Interviewer: The target is a LuxR family transcriptional regulator from Burkholderiales: MSGKRHFLVAGPGAAPPAPSAPPERWLQAFADGQWSTWATLQATLRAGDTVWVPVTLPGWEARVRELAQQRRDVAVVVLSPVPHDDEGLRALNAGARGYVHLLAVPAMLREVEHVVRHGGLWAGPELVQRLLAAARTVLAHAPAAARSVADLSVLSEREAQVARAVAAGKSNREVAEQLFISERTVKAHLGQVFAKLGVRDRVQLALLLTDGQPATEPKALP

The starting design is an 89-residue minibinder: MSEEARAYYRLLLQILSLISALLDYIKASGNDEARPILRWLFEIADNQYAFLIRKLEEEEEEDDDDDDDDEIVKQLKDYINELKEKFNQ

The predicted pose of the binder on its target:
Amino acid sequence: MSGKRHFLVAGPGAAPPAPSAPPERWLQAFADGQWSTWATLQATLRAGDTVWVPVTLPGWEARVRELAQQRRDVAVVVLSPVPHDDEGLRALNAGARGYVHLLAVPAMLREVEHVVRHGGLWAGPELVQRLLAAARTVLAHAPAAARSVADLSVLSEREAQVARAVAAGKSNREVAEQLFISERTVKAHLGQVFAKLGVRDRVQLALLLTDGQPATEPKALP
Amino acid sequence: MSEEARAYYRLLLQILSLISALLDYIKASGNDEARPILRWLFEIADNQYAFLIRKLEEEEEEDDDDDDDDEIVKQLKDYINELKEKFNQ
């Protein structure tokens, strides 16, 4: 009674990668998944369906745009045998909510479906990193001094320890335990940290310190 | 907040820092070439925020101290909205 239906779009006259069957990994992810031609699909779709569009479908970008514009109640995921930045951006610009390798393992395909079904966007970690790199390239025309913005010299040693731990996402209790002080003392230090650094809250403190730390990113692809 | 949730939090912070820097760059330089990148960074930021919220809810043990997490969630949403307002100006 989940009402979760999954459609893999086949082009006119195009055979699936294997004769008469969808890609094996996609079927392993969605055992009740269905093939559909574009024409049949449009008449069949219901709210909550997921539509998987391989880039090998002729005119896939325009078709994705059309579907995403007309049916905001379904989620479109684009599948690519050779994912790359330009193609991924085109898919997302067309209105796809996901962009993933055609041969992604079934667990990945199910995670993509879960994310897009709940209104999220799946871009994959490589596309995310390349968008971040593109942003940094644009900023490379700015003075290099901007990279060393976090100056904690105005803080006491204890205040700096508190600031770094809070910026990493630790609770006041966790910081208190880590530093062997009370939560009330942590709050007092944070008040001084905010005042001395001119930041208004924990998130702004963390943002100030972000440029000074190596990125630790979750892997969307295991 | 678990280490897994912290990883989402840290990535979101990197994205928001880049958005802020790009907005400042566009304003100072008048160069709009970064606007398409900004639109996607905002989409990714919204996505990372949703992942963070989902992880915090999954990891919610009824042992409190999640007041700090609630503050972070609120402050992130407010800041994302602030940046979106700047972008639309």

How does it sit?

Designer: Three helices meet the target. Binder L18, L22, I37, W40 and I44 cover a largely nonpolar surface that includes target L131, A135 and L139. Binder L13, L76 and Y79 lie against a second patch around target V203 and L207, and salt bridges dot the edges. All structures and outcomes here are computed, with no laboratory measurement behind them. Each trial alters the parent sequence, meaning the best design so far.

Interviewer: Is it true that the first trial, A7R/L13F/L22I/I72V, leaves binding unaffected?

Designer: No, predicted binding drops sharply. On helix 1, R7 reaches target P222 and F13 adds target V203, but I22 loses target V138. V72 rests on target R202. Isoleucine branches close to the backbone and may fit this spot less well than leucine, though no swap is isolated.

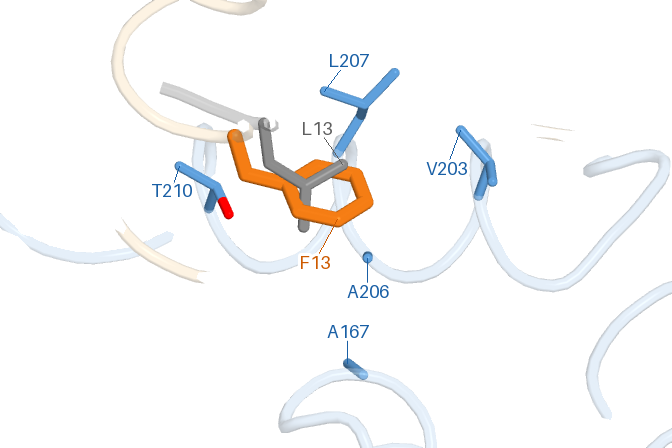
L13F is shown near target V203, A206 and L207, with the old side chain gray, the new one orange and target residues blue. Here and below, any dashes link polar atoms that lie close in one sampled model; some don't hold up in repeat predictions, and the text doesn't count them.

Interviewer: Describe the consequence of R6D/Y9Q/L22I/I44Y or two.

Designer: Steep decline, as predicted. The variant has no reliable placement, so I can only reason from the old contacts. Binder R6 pairs with target E174, which aspartate might repel. Y9 lies against target G169, and I44 against target V128, where tyrosine may be too bulky. L22I recurs too.

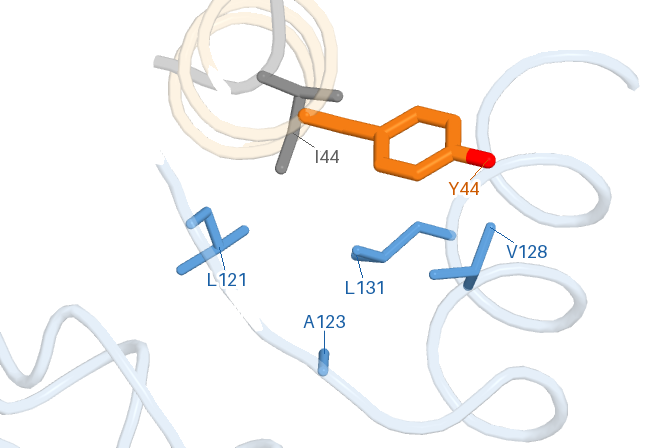
I44Y is shown with target L121, A123, V128 and L131.

Interviewer: What's the likely effect of R6N/Y25F/E33K/I37F?

Designer: Likely a large loss in binding. The binder shifts position. N6 trades the salt bridge for a hydrogen bond to the backbone of target A168, F25 moves from target V138 to L139 and A142, and F37 loses target A134 and A135. Loop position 33 has no lasting contact either way. The ring at 37 may not fit where isoleucine does.

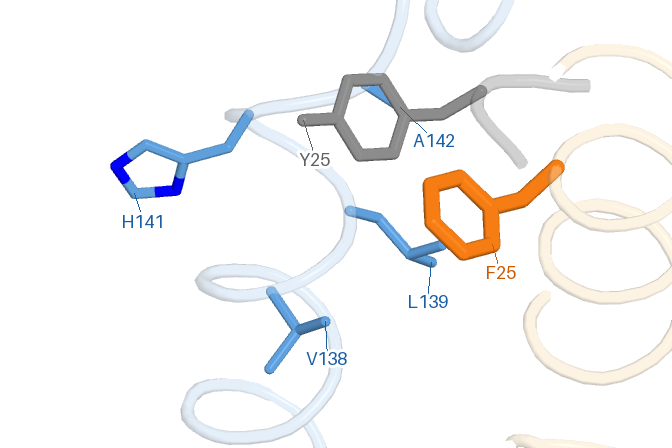
Y25F is shown with target V138, L139, H141 and A142.

Interviewer: Does A7V/W40H/D65E/Y79S improve affinity?

Designer: No, predicted affinity drops. On helix 2, W40 covers target L92, N93 and L131, while the smaller histidine keeps only L131. S79 hydrogen-bonds to target Q204 but leaves L207, E65 loses the salt bridge to target R173, and V7 makes no stable contact. Reduced nonpolar coverage is a plausible cause.

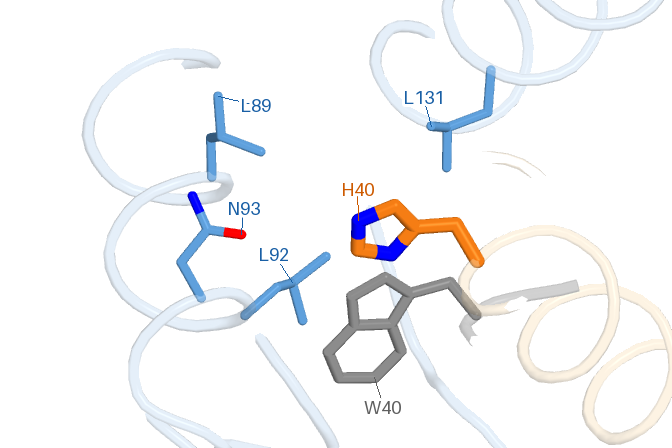
W40H is shown with target L89, L92, N93 and L131.

Interviewer: In which direction does R6D/F51V push binding?

Designer: Downward, in the prediction. D6 gives up the salt bridge to target E174, and V51 no longer reaches target V115 as phenylalanine does. Either loss could be responsible.

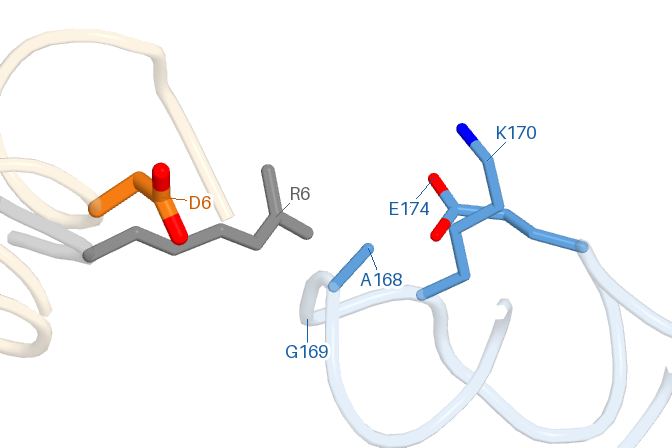
R6D is shown with target A168, G169, K170 and E174.

Interviewer: Sort A21R/I37L/N47T/Q75L into a bin: stronger binder, weaker binder or no change.

Designer: Stronger binder, as modelled. L37 keeps target A134 and A135 and adds L131. R21 stretches past target L139 to R147, despite their like charges, while binder D24 gains a salt bridge to R147. T47 retains the hydrogen bond to the backbone of target L121. L75 gives up glutamine's backbone hydrogen bonds but still sits against target D201 and V203. Better nonpolar packing may explain the gain, though the credit can't be divided. All four swaps enter the parent sequence.

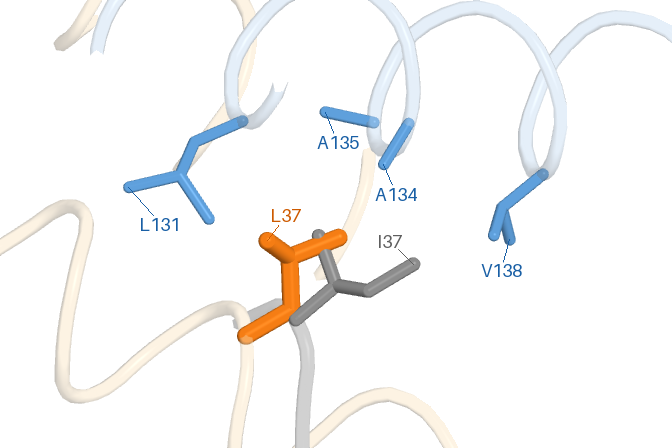
I37L is shown with target L131, A134, A135 and V138.

Interviewer: Would R6K/R21W leave binding unaffected?

Designer: No, binding is expected to fall. K6 still pairs with target E174 but sits near the like-charged target K170. W21 keeps target L139 and R147 and adds a hydrogen bond to target D211, while binder D24 loses its salt bridge. The contacts don't single out a cause.

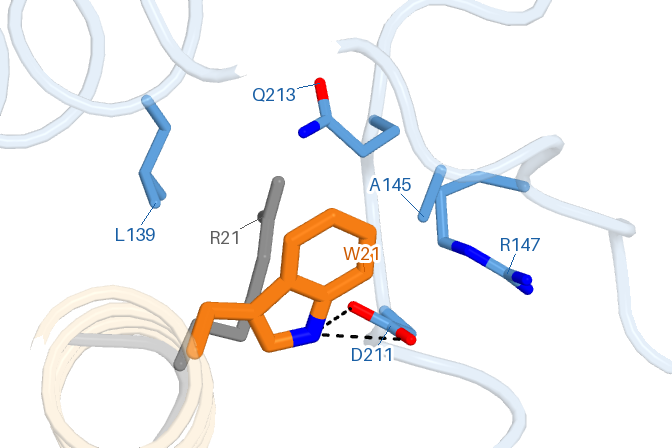
R21W is shown with target L139, R147 and D211.

Interviewer: A verdict on E43M/I44L?

Designer: Improvement, by prediction. On helix 2, E43 forms a salt bridge with target R97. Methionine gives that up, lying along target R97, G120 and L121 while its backbone hydrogen-bonds to that of L121. L44 reaches target L121 and L131 as well as V128. This stretch seems to value close nonpolar packing above the charge pair. Both swaps join the parent sequence.

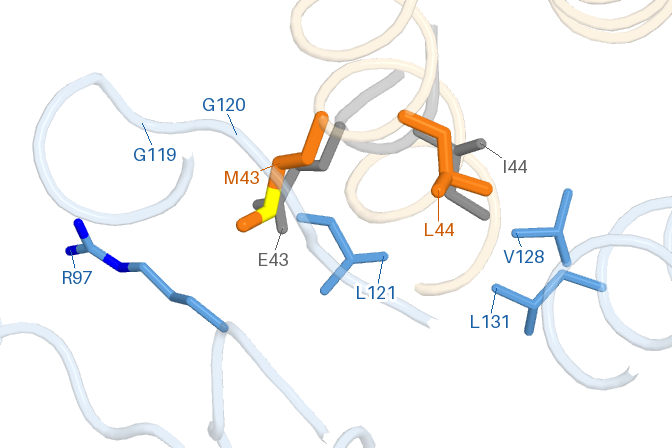
E43M and I44L are shown with target R97, G120, L121, V128 and L131.

Interviewer: What would you expect from Q14E/D78R?

Designer: Likely no real change in binding. Position 14 exchanges a hydrogen bond to target T216 for a salt bridge to target R136, perhaps an even trade. Position 78, on helix 3, has no lasting contact with either charge. The parent sequence stays.

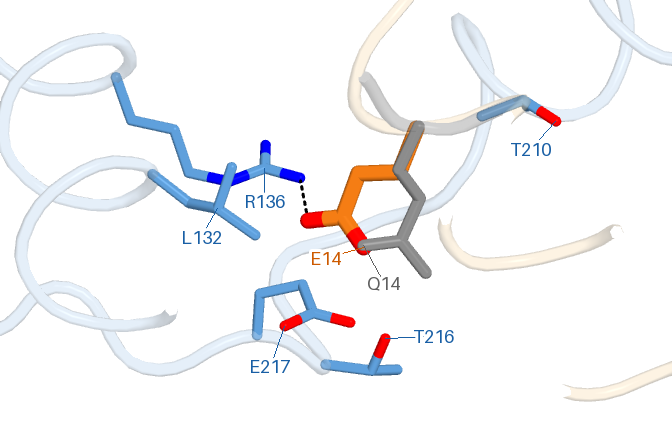
Q14E is shown with target R136, T216 and E217.

Interviewer: Does D66E/Y79E raise affinity?

Designer: No, computed affinity is steady. E79 still touches target L207, hydrogen-bonds to target Q204 and gains a salt bridge to target R200, which may compensate for the missing ring. Position 66 makes no stable contact before or after. Neither swap is kept.

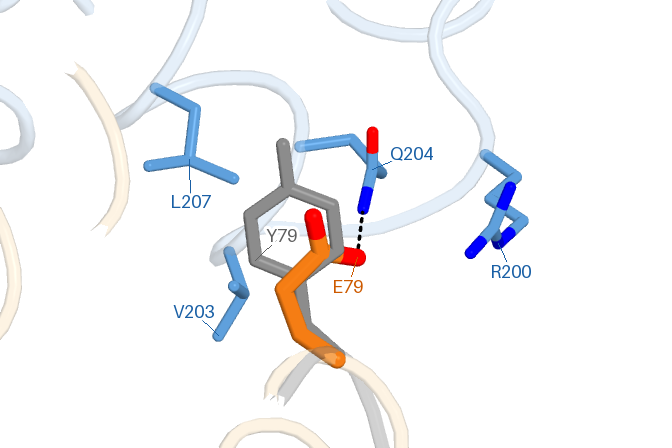
Y79E is shown with target R200, V203, Q204 and L207.

Interviewer: Which way does S17A/L18N move binding?

Designer: Nowhere; predicted binding stays put. A17 loses the hydrogen bond to target D211, and N18 keeps target A135 but lets go of L132 and R136. Binder D24 also loses its salt bridge. The contacts don't explain why so much is tolerated. The parent sequence is unchanged.

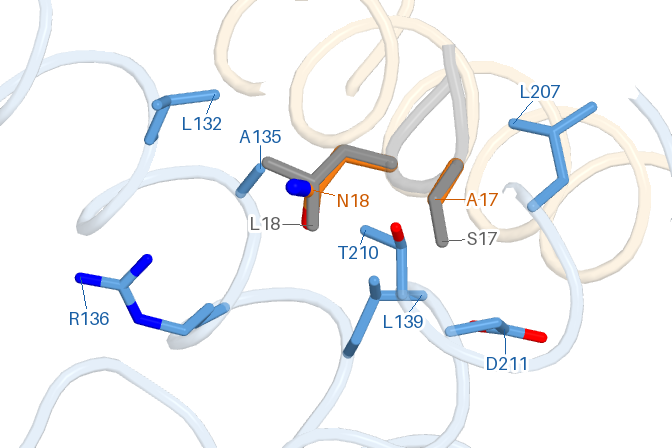
L18N and S17A are shown with target L132, A135, R136 and D211.

Interviewer: Stronger, weaker or no change for Y9L/R21Q/L41N/D68F?

Designer: A much weaker binder, in the prediction. No trustworthy bound arrangement emerges. In the parent sequence, Y9 rests on target G169, R21 on target L139 and R147, and L41 only grazes target L132 and A135. D68 hydrogen-bonds to the backbone of target N172 and pairs with target R202, which a phenylalanine side chain cannot do. Asparagine at 41 might also unsettle the binder's own packing.

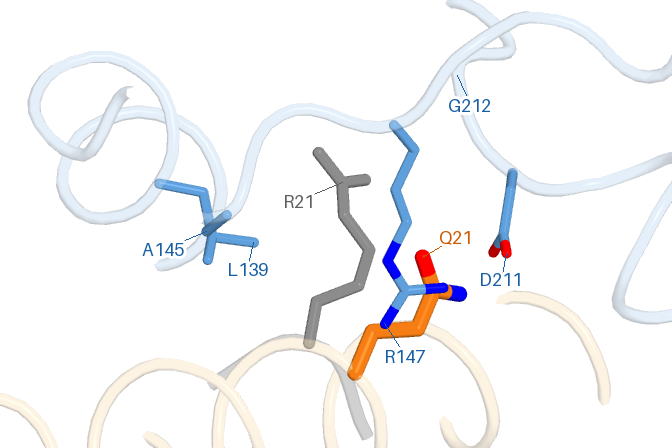
R21Q is shown with target L139, R147 and D211, with the variant laid onto the earlier design's pose.

Interviewer: Is it true that I72T/Y79E leaves binding unaffected?

Designer: Yes, essentially unaffected, as modelled. T72 hydrogen-bonds to target R202 where isoleucine leans against it, and E79 again engages target R200, Q204 and L207. This charged edge seems to accept polar partners about as readily as nonpolar ones. The swaps aren't carried forward.

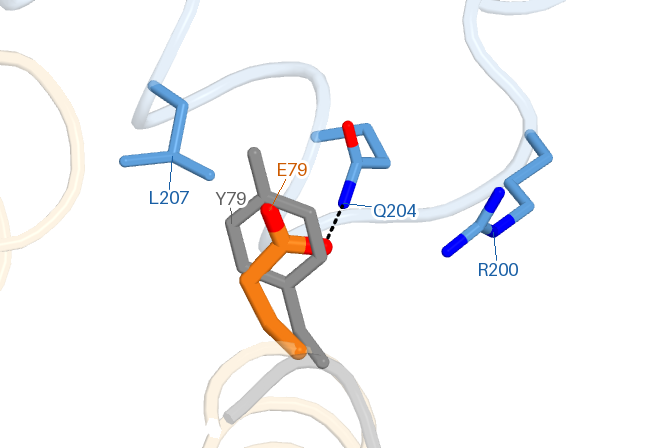
Y79E is shown with target R200, Q204 and L207.

Interviewer: Briefly, what is the consequence of L13V/D78R?

Designer: None to speak of in predicted binding. V13 preserves leucine's contacts with target A206 and L207 and adds T210, so a smaller nonpolar side chain appears sufficient. R78 again finds no steady partner. The parent sequence stands.

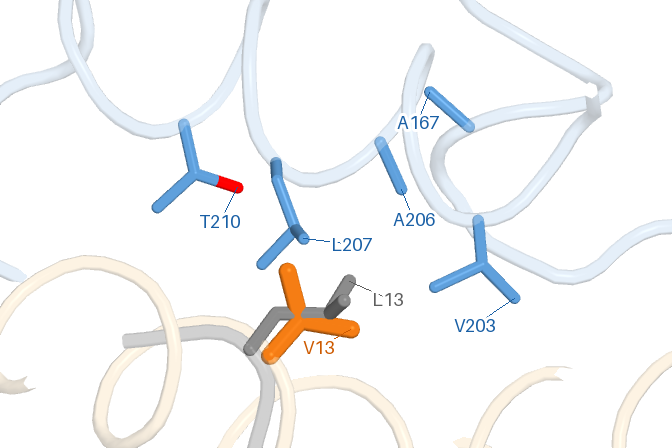
L13V is shown with target A206, L207 and T210.

Interviewer: What's the likely effect of Y8F/L13T/L18F/L22M?

Designer: Likely a loss in binding, although the contacts change little along helix 1. T13 keeps target A206 and L207, M22 keeps target A135, V138 and L139, and F18 adds L139. F8 loses only a glancing touch on target K219. Threonine's polarity or a poorer fit at 18 or 22 might matter, but the contacts don't settle it.

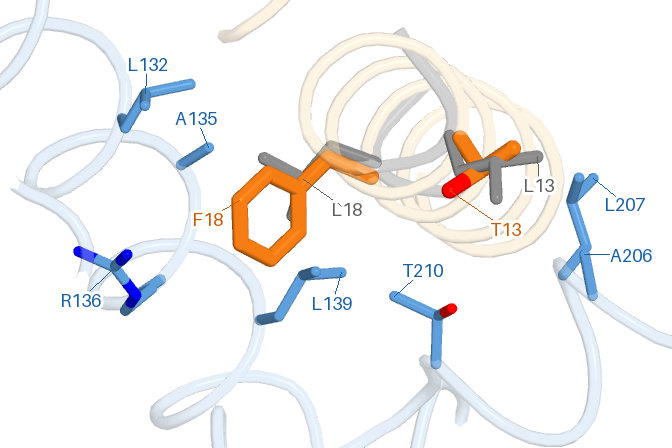
L18F and L13T are shown with target L132, A135, L139, A206 and L207.

Interviewer: Does A34L/D65E improve affinity?

Designer: No, expected affinity holds level. L34, on helix 2, settles against target V138, which alanine only brushes. In the loop, E65 loses aspartate's hydrogen bond to target S171 and salt bridge to R173, but also its proximity to the like-charged E174. These effects may cancel, or each may be minor. Neither swap is retained.

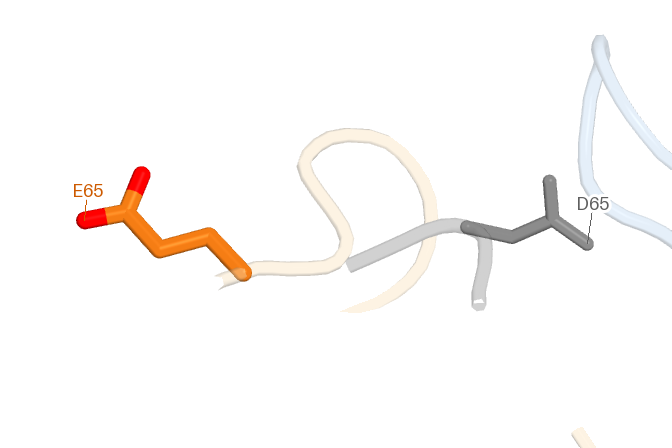
D65E is shown with the old binder laid onto the new pose, and no target residue is close enough to be drawn.

Interviewer: In which direction does L16F/L22F/L44F/E82M push binding?

Designer: Steeply downward, by prediction. F16 rests on target L207 and F22 keeps leucine's partners, but F44 loses target L121 and L131, touching V128 and L132 instead. M82 forfeits the salt bridge to target R200. The added rings may crowd the interface. Tyrosine at 44 also appears in a large predicted loss, though neither aromatic is tried alone.

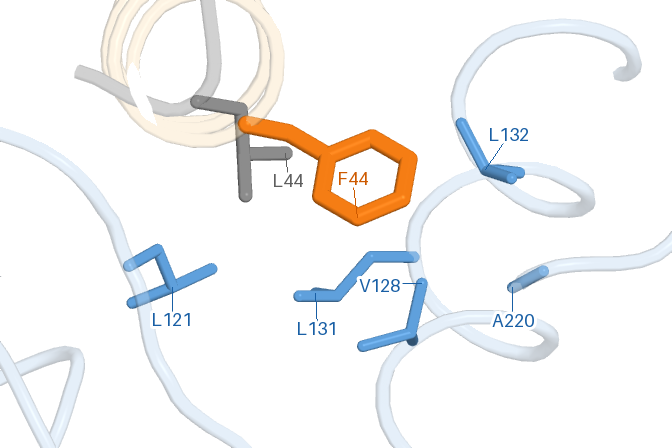
L44F is shown with target L121, V128, L131 and L132.

Interviewer: Which bin for I15L/D63E: stronger, weaker or no change?

Designer: No change in computed binding. L15 makes fuller contact with target L132, while E63 loses a faint touch on target R173 and binder D65 lets go of target S171. These look like peripheral adjustments, and the parent sequence stays.

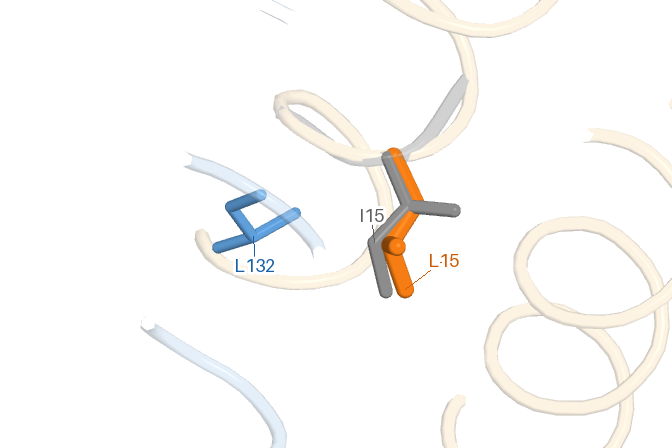
I15L is shown with target L132.

Interviewer: Which design comes out best overall?

Designer: The one carrying A21R/I37L/E43M/I44L/N47T/Q75L. It has a confidently modelled interface and is predicted to bind better than the start. Its sequence is: MSEEARAYYRLLLQILSLISRLLDYIKASGNDEARPLLRWLFMLADTQYAFLIRKLEEEEEEDDDDDDDDEIVKLLKDYINELKEKFNQ

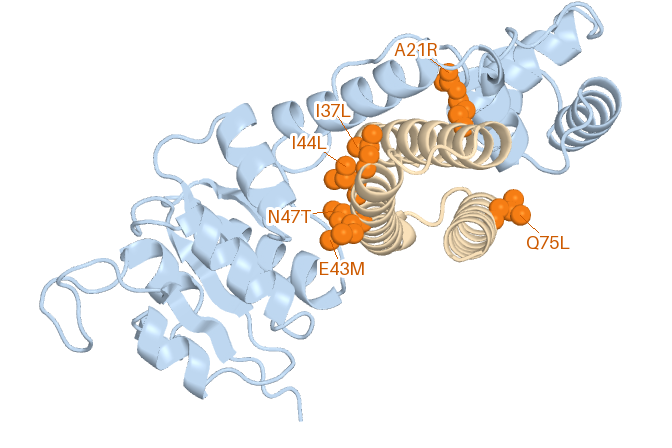
The final complex is shown with the target pale blue, the binder pale orange and the side chains that differ from the start as orange spheres.

Interviewer: So what does this target want from a binder?

Designer: The predictions favor close nonpolar packing from helix 2: leucine at 37 and 44, methionine at 43 and tryptophan at 40, covering target L92, L121, V128, L131 and A135. Threonine at 47 holds the backbone of target L121, and F51 covers target V115. On the other helices, they favor L22 and R21 by target L139, a modest nonpolar side chain at 13 by target L207, and L75 against target V203.

At the edges, they favor keeping binder R6 opposite target E174 and D68 by target N172 and R202. Binder positions 14, 17, 18, 65, 72 and 79 tolerate certain polar or smaller replacements, but the new salt bridges at 14 and 79 bring no predicted gain.

They argue against aromatic rings at 37 and 44, smaller side chains at 40 and 51, and replacing R6 or L22. Each warning comes from swaps made in groups, so it remains an inference about that position.